The target is 6,7-dimethyl-8-ribityllumazine synthase, an enzyme of riboflavin biosynthesis, and the binder is a nanobody. The site joins two different surfaces. One is a strand, T36 to V42, which offers its backbone as well as its side chains. The other is a helical face where small and greasy residues sit among charged ones. Basic R13, R24 and R39 lie close to acidic E16, D20 and D31, so a binder has to cover hydrophobic patches without leaving a charge badly matched. Both chains are numbered sequentially from the first residue shown, not by an antibody scheme.

Target sequence: MTDTPHIMVVDARVHEDIADELARGAVAELDRAGATHIRYGVPGCLELPAAIMYAIRSMDFFTARKRFDGYVALGCVIRGETTRYETICAESARGLQDLALRYSLAVGNGILTVENREQAWARANVGSVNMGGRAARACLDMIDLKRKFRLYPR

Starting nanobody: QVQLQESGGGLVQAGGSLRLSCAASGRISSSSGMGWFRQAPGKEREFVAAISWDGSYTKYVDSVKGRFTISRDNSKNTVYLEMNSLKPEDTAVYYCGAGSMIFYRGSWRLSPLYWGQGTQVTVSS

Everything here, structures and outcomes alike, is computed: a structure prediction model's score of the interface, not a laboratory measurement, decides how each trial fares.

In the starting design, CDR3 does most of the work. Binder F103 pairs backbone to backbone with target R39 and G41 and lies against Y40. Around it, I102 covers R13, R39, Y40 and G41, Y104 covers R13, G41, V42 and P43, and W108 rests on I38. Near the end of the loop, L113 meets R24 and V27 on the helix. S100 and S111 hydrogen-bond to H37 and R39 respectively. R109 pairs with E16 but also sits near R13, a like charge. From CDR1, the R27 side chain hydrogen-bonds to the backbone of D31.

Trial 1 makes three replacements in the starting design, S30K/I102V/L113F. S30, in CDR1, only grazes T36, while I102 and L113 have the CDR3 contacts just described. The result is a predicted gain, and the triple variant becomes the parent. F113 keeps R24 and V27 and adds A23, probably because its ring is larger than leucine's side chain. V102 is smaller and keeps only R39 and Y40, and K30 finds no lasting partner. The three changes arrive together, so none can be credited alone.

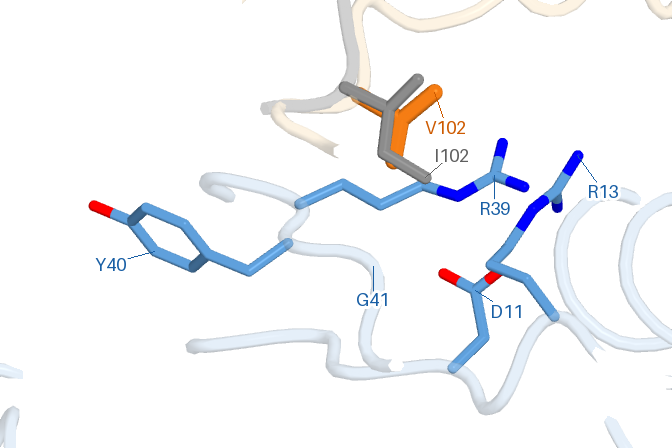
Close-up of I102V, with the old side chain in gray, the new one in orange and target residues including R13, R39, Y40 and G41 in blue. The close-ups each come from a single predicted structure, whose polar contacts are dashed; the description keeps to bonds found in a majority of the models.

Trial 2 tests S100N/V102F/F103Y, three neighbors in CDR3. In the parent, S100 hydrogen-bonds to R39, V102 covers R39 and Y40, and F103 holds the backbone pairing with R39 and G41 while resting on Y40. The prediction shows no clear change, so the parent stays. N100 hydrogen-bonds to both H37 and R39, F102 trades Y40 for R13, and Y103 repeats everything F103 did. Elsewhere, binder S31 lets go of H37 and W108 loses I38. The new contacts and the lost ones may roughly cancel.

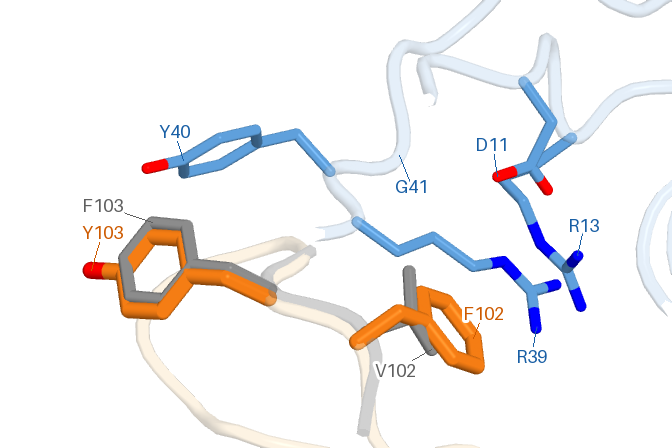
Close-up of V102F and F103Y beside target residues R13, R39, Y40 and G41.

Trial 3 combines S29P/S100R/S111R/F113L. In the parent, S29 lightly touches D31 from CDR1, S100 hydrogen-bonds to R39, S111 does so to both D20 and R39, and F113 covers A23, R24 and V27. This set is predicted to bind far more weakly, and the parent is kept. The model no longer places the binder with any certainty, so there are no new contacts to read. One plausible factor is charge, since two added arginines enter a region that already holds R39.

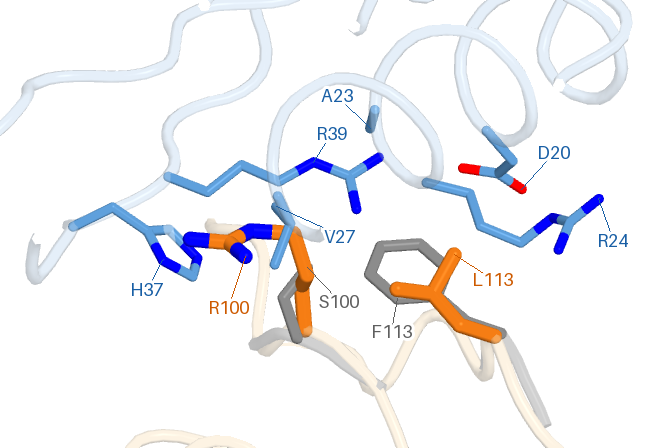
Close-up of S100R and F113L, with the variant laid onto the earlier design's pose, near target residues R24, V27, H37 and R39.

Trial 4 brings R27E/S100D/Y104T/F113V to the same parent. R27 now only brushes D31, and S100 and F113 have the roles given above. Y104 is the broad contact, lying across R13, G41, V42 and P43. The outcome is a large predicted loss, and the parent stands. Again the placement is too uncertain to assign contacts. Threonine and valine are much smaller than the aromatic rings they replace, so lost coverage at 104 and 113 may contribute, though four changes at once leave the cause open.

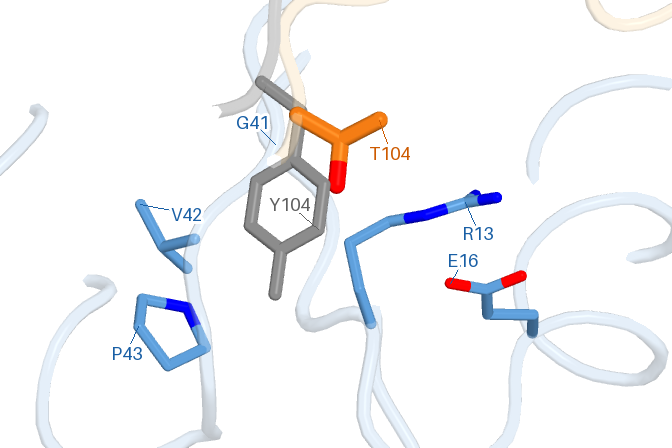
Close-up of Y104T, with the variant laid onto the earlier design's pose, near target residues R13, G41, V42 and P43.

Trial 5 makes two replacements, V102I/G106D. V102 touches R39 and Y40, and G106, further along CDR3, has no lasting contact with the target. The pair is predicted to boost binding, and both replacements carry forward into a new parent. I102 again reaches R13 and G41 as well as R39 and Y40, as its extra carbon would allow. D106 still touches nothing steadily. F103 gains I38, while W108 loses it and S111 loses D20. Since this reverses the change at 102 made in trial 1, which also came with a gain, the contacts do not settle which residue is better there.

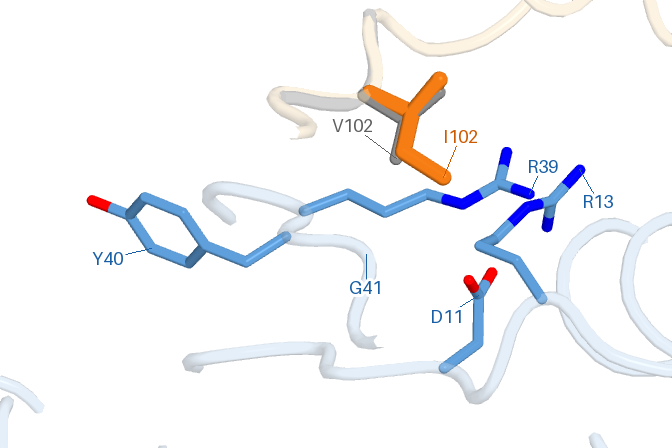
Close-up of V102I beside target residues R13, R39, Y40 and G41.

Trial 6 applies S32Y/I102V/D106G/F113Y. S32, in CDR1, makes no steady contact in the parent, and neither does D106. I102 covers R13, R39, Y40 and G41, and F113 covers A23, R24 and V27. The four together give another predicted gain and become the parent, which restores valine at 102 and glycine at 106. Y32 now rests on V27, D31 and H37 and hydrogen-bonds to D31. Y113 keeps R24 and V27, gives up A23 and gains a hydrogen bond to R39. S100 moves its hydrogen bond from R39 to H37 while lying against R39, and W108 regains I38. Tyrosine offers both an aromatic face and a hydroxyl, which probably suits this mixed surface, but the shares of 32 and 113 cannot be separated.

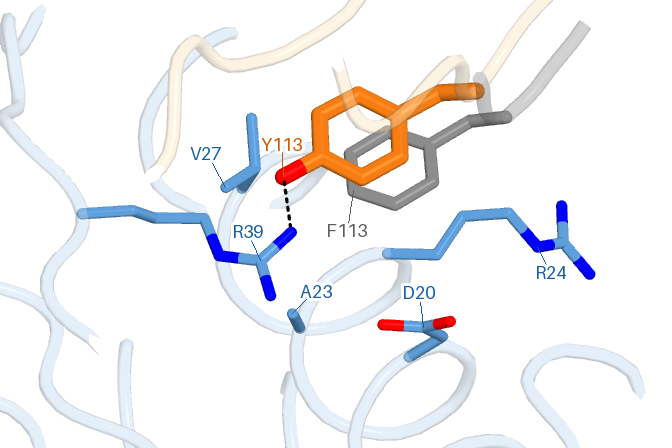
Close-up of F113Y beside target residues A23, R24, V27 and R39.

Trial 7 tries S31P/F103P/Y104F/R109M. The S31 side chain hydrogen-bonds to the backbone of H37 and rests on that residue. F103 carries the backbone pairing, Y104 spans R13 to P43, and R109 sits near R13 with a matching positive charge. The set is predicted to bind far more weakly, so it is dropped. P31 has no steady contact, and P103 keeps the backbone bond to G41 but not the one to R39. F104 preserves all of Y104's contacts, and M109 rests on R13. Y32 also loses D31 and V27, although K30 now pairs with D31. Proline is a poor fit for regular backbone pairing, which may explain part of the loss.

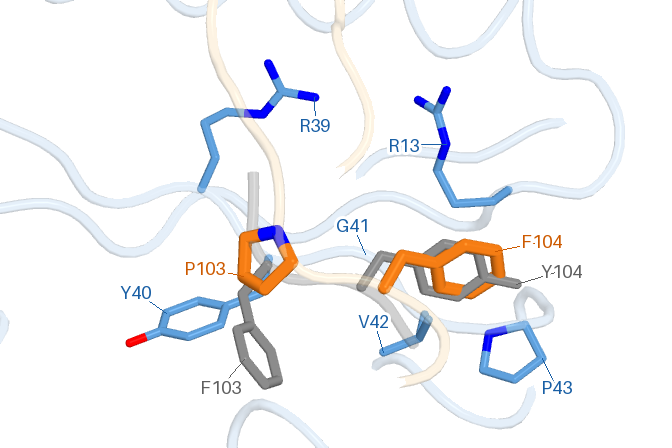
Close-up of F103P and Y104F beside target residues R39, Y40, G41, V42 and P43.

Trial 8 is a smaller test, Y104W/R109H, at two of the same positions. Y104 still covers R13, G41, V42 and P43, and R109 still faces R13. The prediction is essentially level with the parent, which is retained. W104 touches the same four residues, and H109 makes no steady contact. Tryptophan is also large and aromatic, so it can plausibly stand in for tyrosine here.

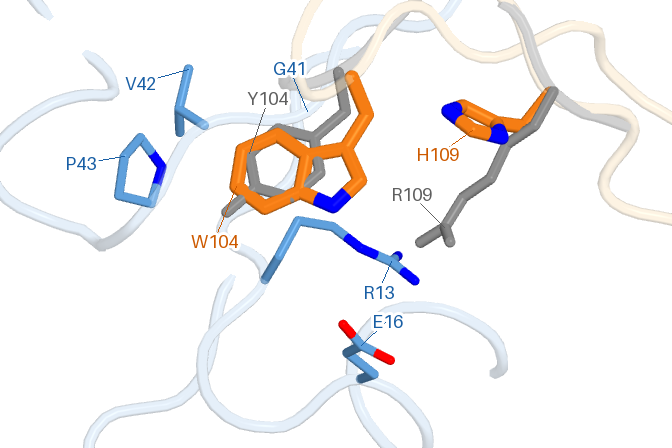
Close-up of Y104W and R109H beside target residues R13, E16, G41, V42 and P43.

Trial 9 changes S29L/Y104Q/W108Q/S111K. S29 lightly touches D31, Y104 has its usual four partners, W108 lies on I38 and Y40, and S111 hydrogen-bonds to R39. Here the model predicts a large loss, and the parent remains. The binder settles in a shifted position. Q104 keeps R13 and G41 but loses V42 and P43, while Q108 and L29 hold nothing steadily. K111 pairs with D20 but also comes near R13, a like charge. Y32 loses its hydrogen bond to D31. Two aromatic side chains have given way to polar, flexible ones, which likely costs hydrophobic coverage.

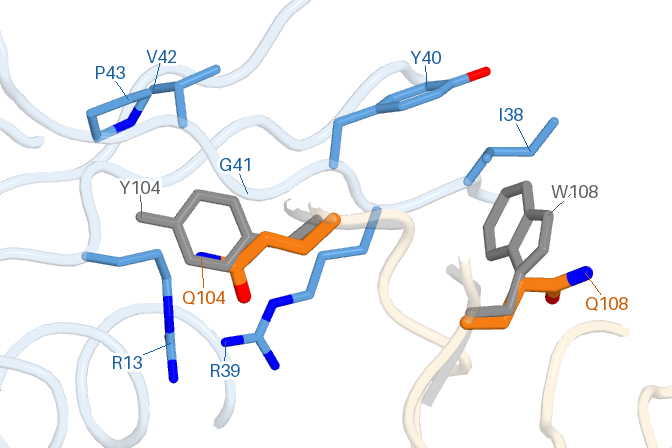
Close-up of Y104Q and W108Q beside target residues I38, Y40, G41, V42 and P43.

Trial 10 pairs a new charge with two trimmed side chains, S100R/Y104L/R109N. S100 hydrogen-bonds to H37 and lies against R39, Y104 covers R13, G41, V42 and P43, and R109 is close to R13. Binding is predicted to diminish greatly, and the parent is unchanged. The binder's placement is again unreliable, so no replacement contacts can be described. Arginine at 100 would bring a positive charge toward R39, a likely but unproven source of trouble.

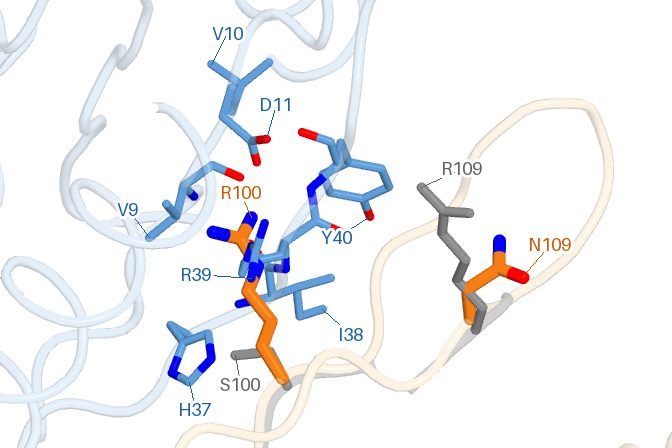
Close-up of S100R and R109N, with the variant laid onto the earlier design's pose, near target residues H37, I38, R39 and Y40.

Trial 11 reaches into CDR2 with W53S/Y57E and adds S100T/V102I in CDR3. Neither W53 nor Y57 has a steady contact with the target. S100 touches H37 and R39, and V102 touches R39 and Y40. The outcome is a predicted loss, and a large one, so nothing is carried forward. S53 and E57 remain without contacts. T100 turns to V27 and hydrogen-bonds to R39, and I102 widens its reach to R13 and G41. S31 releases H37, and Y32 loses its hydrogen bond to D31. Those CDR1 losses may matter, but the contacts do not fully account for so large a drop.

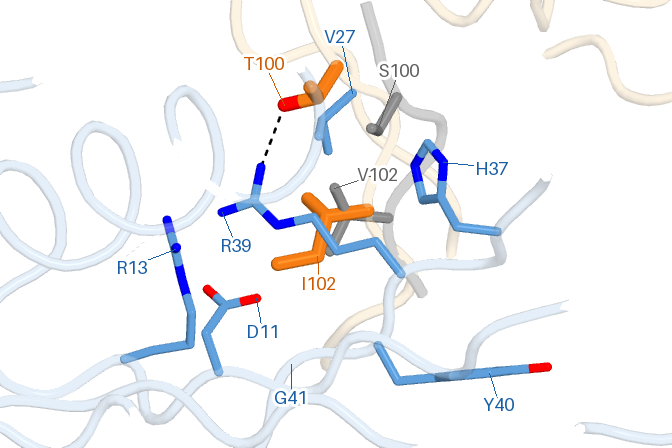
Close-up of S100T and V102I beside target residues V27, H37, R39, Y40 and G41.

Trial 12 inserts three greasy side chains, S31L/S100L/V102M. S31 hydrogen-bonds to the backbone of H37, S100 hydrogen-bonds to H37 and rests on R39, and V102 lies on R39 and Y40. This combination is predicted to bind far more weakly, leaving the parent in place. The model cannot settle where the binder sits, so its new contacts are unknown. Leucine's side chain cannot hydrogen-bond, and losing that ability at both serines is a reasonable suspect.

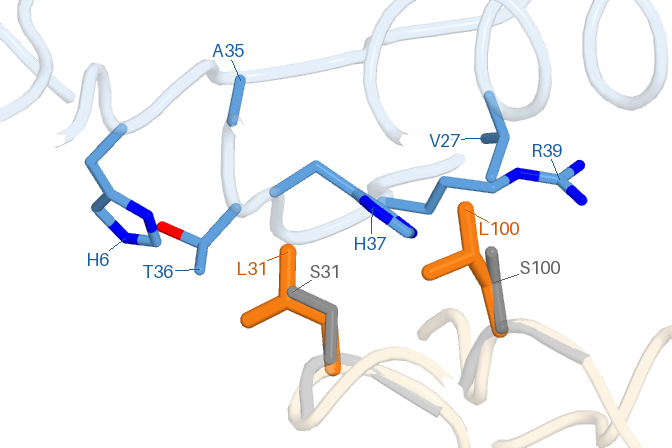
Close-up of S31L and S100L, with the variant laid onto the earlier design's pose, near target residues V27, T36, H37 and R39.

Trial 13 uses S31Q/M101V/Y113F. S31 holds H37 as before, M101 just grazes R39, and Y113 covers R24 and V27 while hydrogen-bonding to R39. A large predicted loss follows, and the parent is kept. Q31 still bonds to the backbone of H37 but now rests on T36, and V101 grazes R39 much as M101 did. F113 regains A23 but loses the bond to R39, as expected without a hydroxyl. Y32 drops D31 and H37. Several contacts are gained too, including S29 to D31 and S100 to R39, so the size of the loss is not fully explained.

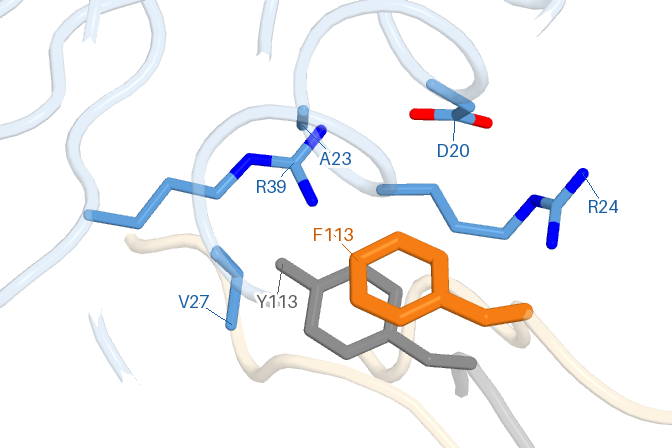
Close-up of Y113F beside target residues A23, R24, V27 and R39.

Trial 14 tests T58I/S100T/V102L/Y113F. T58, in CDR2, has no steady contact. S100 serves H37 and R39, V102 lies on R39 and Y40, and Y113 joins R24, V27 and R39. The variant is predicted to bind more weakly, and the parent survives. I58 still touches nothing steadily, T100 rests on V27 and H37 and hydrogen-bonds to R39, and L102 adds R13. F113 recovers A23 without the bond to R39. S31 moves its hydrogen bond from H37 to D31, while Y32 loses its own to D31. The loss of polar contacts from the two tyrosines may outweigh the added greasy ones.

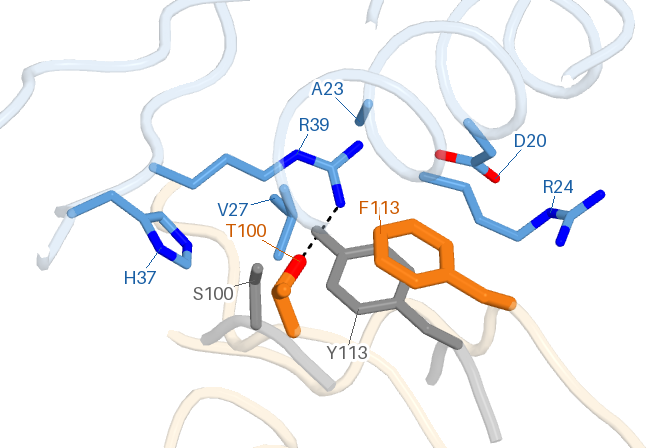
Close-up of S100T and Y113F beside target residues A23, R24, V27, H37 and R39.

Trial 15 combines S29A/Y32F/V102I/Y113F. S29 lightly touches D31, Y32 covers V27, D31 and H37 with a hydrogen bond to D31, and V102 and Y113 have the roles already described. This gives a predicted loss, so the parent again stays. A29 rests on D31, and I102 spreads to R13 and G41. F32 keeps only V27, and F113 gains A23 but loses its bond to R39. S100 shifts its hydrogen bond from H37 to R39. Both phenylalanines lack the hydroxyl that tyrosine supplies, which probably contributes.

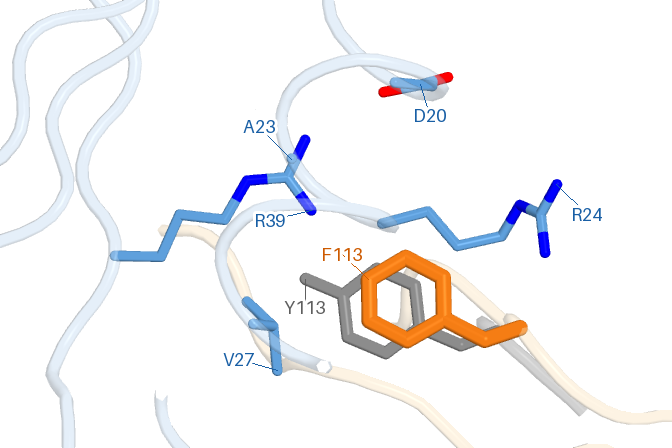
Close-up of Y113F beside target residues A23, R24, V27 and R39.

The best design overall is therefore the one from trial 6. It differs from the start by S30K, S32Y, I102V and L113Y, and is predicted to bind far more tightly than the start.

Final nanobody: QVQLQESGGGLVQAGGSLRLSCAASGRISKSYGMGWFRQAPGKEREFVAAISWDGSYTKYVDSVKGRFTISRDNSKNTVYLEMNSLKPEDTAVYYCGAGSMVFYRGSWRLSPYYWGQGTQVTVSS

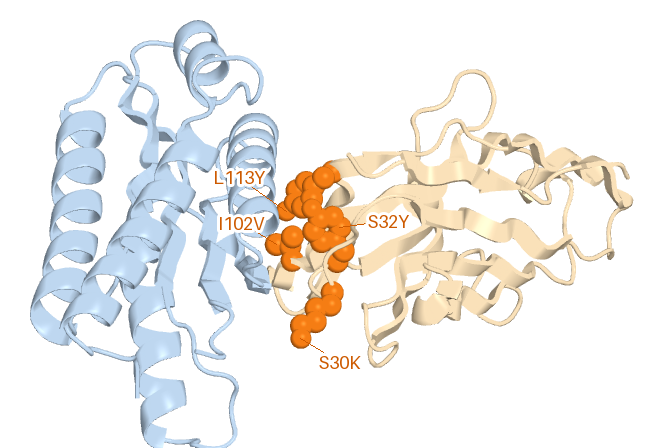
The whole final complex, with the target in pale blue, the binder in pale orange and the side chains that differ from the start shown as orange spheres.

What the predictions favor is a CDR3 that pairs with the target's strand and covers it with aromatic side chains, backed by CDR1 at H37 and D31. Position 103 supplies the backbone pairing with R39 and G41; phenylalanine does this, tyrosine keeps the same contacts, and proline weakens the pairing. Position 104 favors a large aromatic to cover R13 through P43. Tryptophan holds level there, while threonine, glutamine and leucine appear only in losing sets. W108 covers I38 and Y40, and its one replacement, glutamine, loses both.

At 113, tyrosine is the best supported choice, touching R24 and V27 and bonding to R39. Phenylalanine improves on leucine in company with other changes, but every return from tyrosine to phenylalanine comes with a loss. Tyrosine at 32 likewise joins V27, D31 and H37, and phenylalanine there loses most of that. Serine at 31 suits H37; proline, leucine and glutamine all sit in sets that fall far behind.

Position 100 favors a small polar residue near H37 and R39. Serine is safest, asparagine is tolerated in one set, and arginine, aspartate, leucine and threonine all accompany losses, so charge alone is not the rule. Position 102 needs a modest greasy side chain, but valine and isoleucine each appear in gains, leaving their order unsettled. Lysine at 30 is carried in the best design without having been tested alone. The main things to avoid are extra positive charge near R13 and R39, small or flexible polar side chains where aromatics cover the strand, and proline at the pairing position. Because most replacements came in groups, these are preferences to test singly, not fixed rules.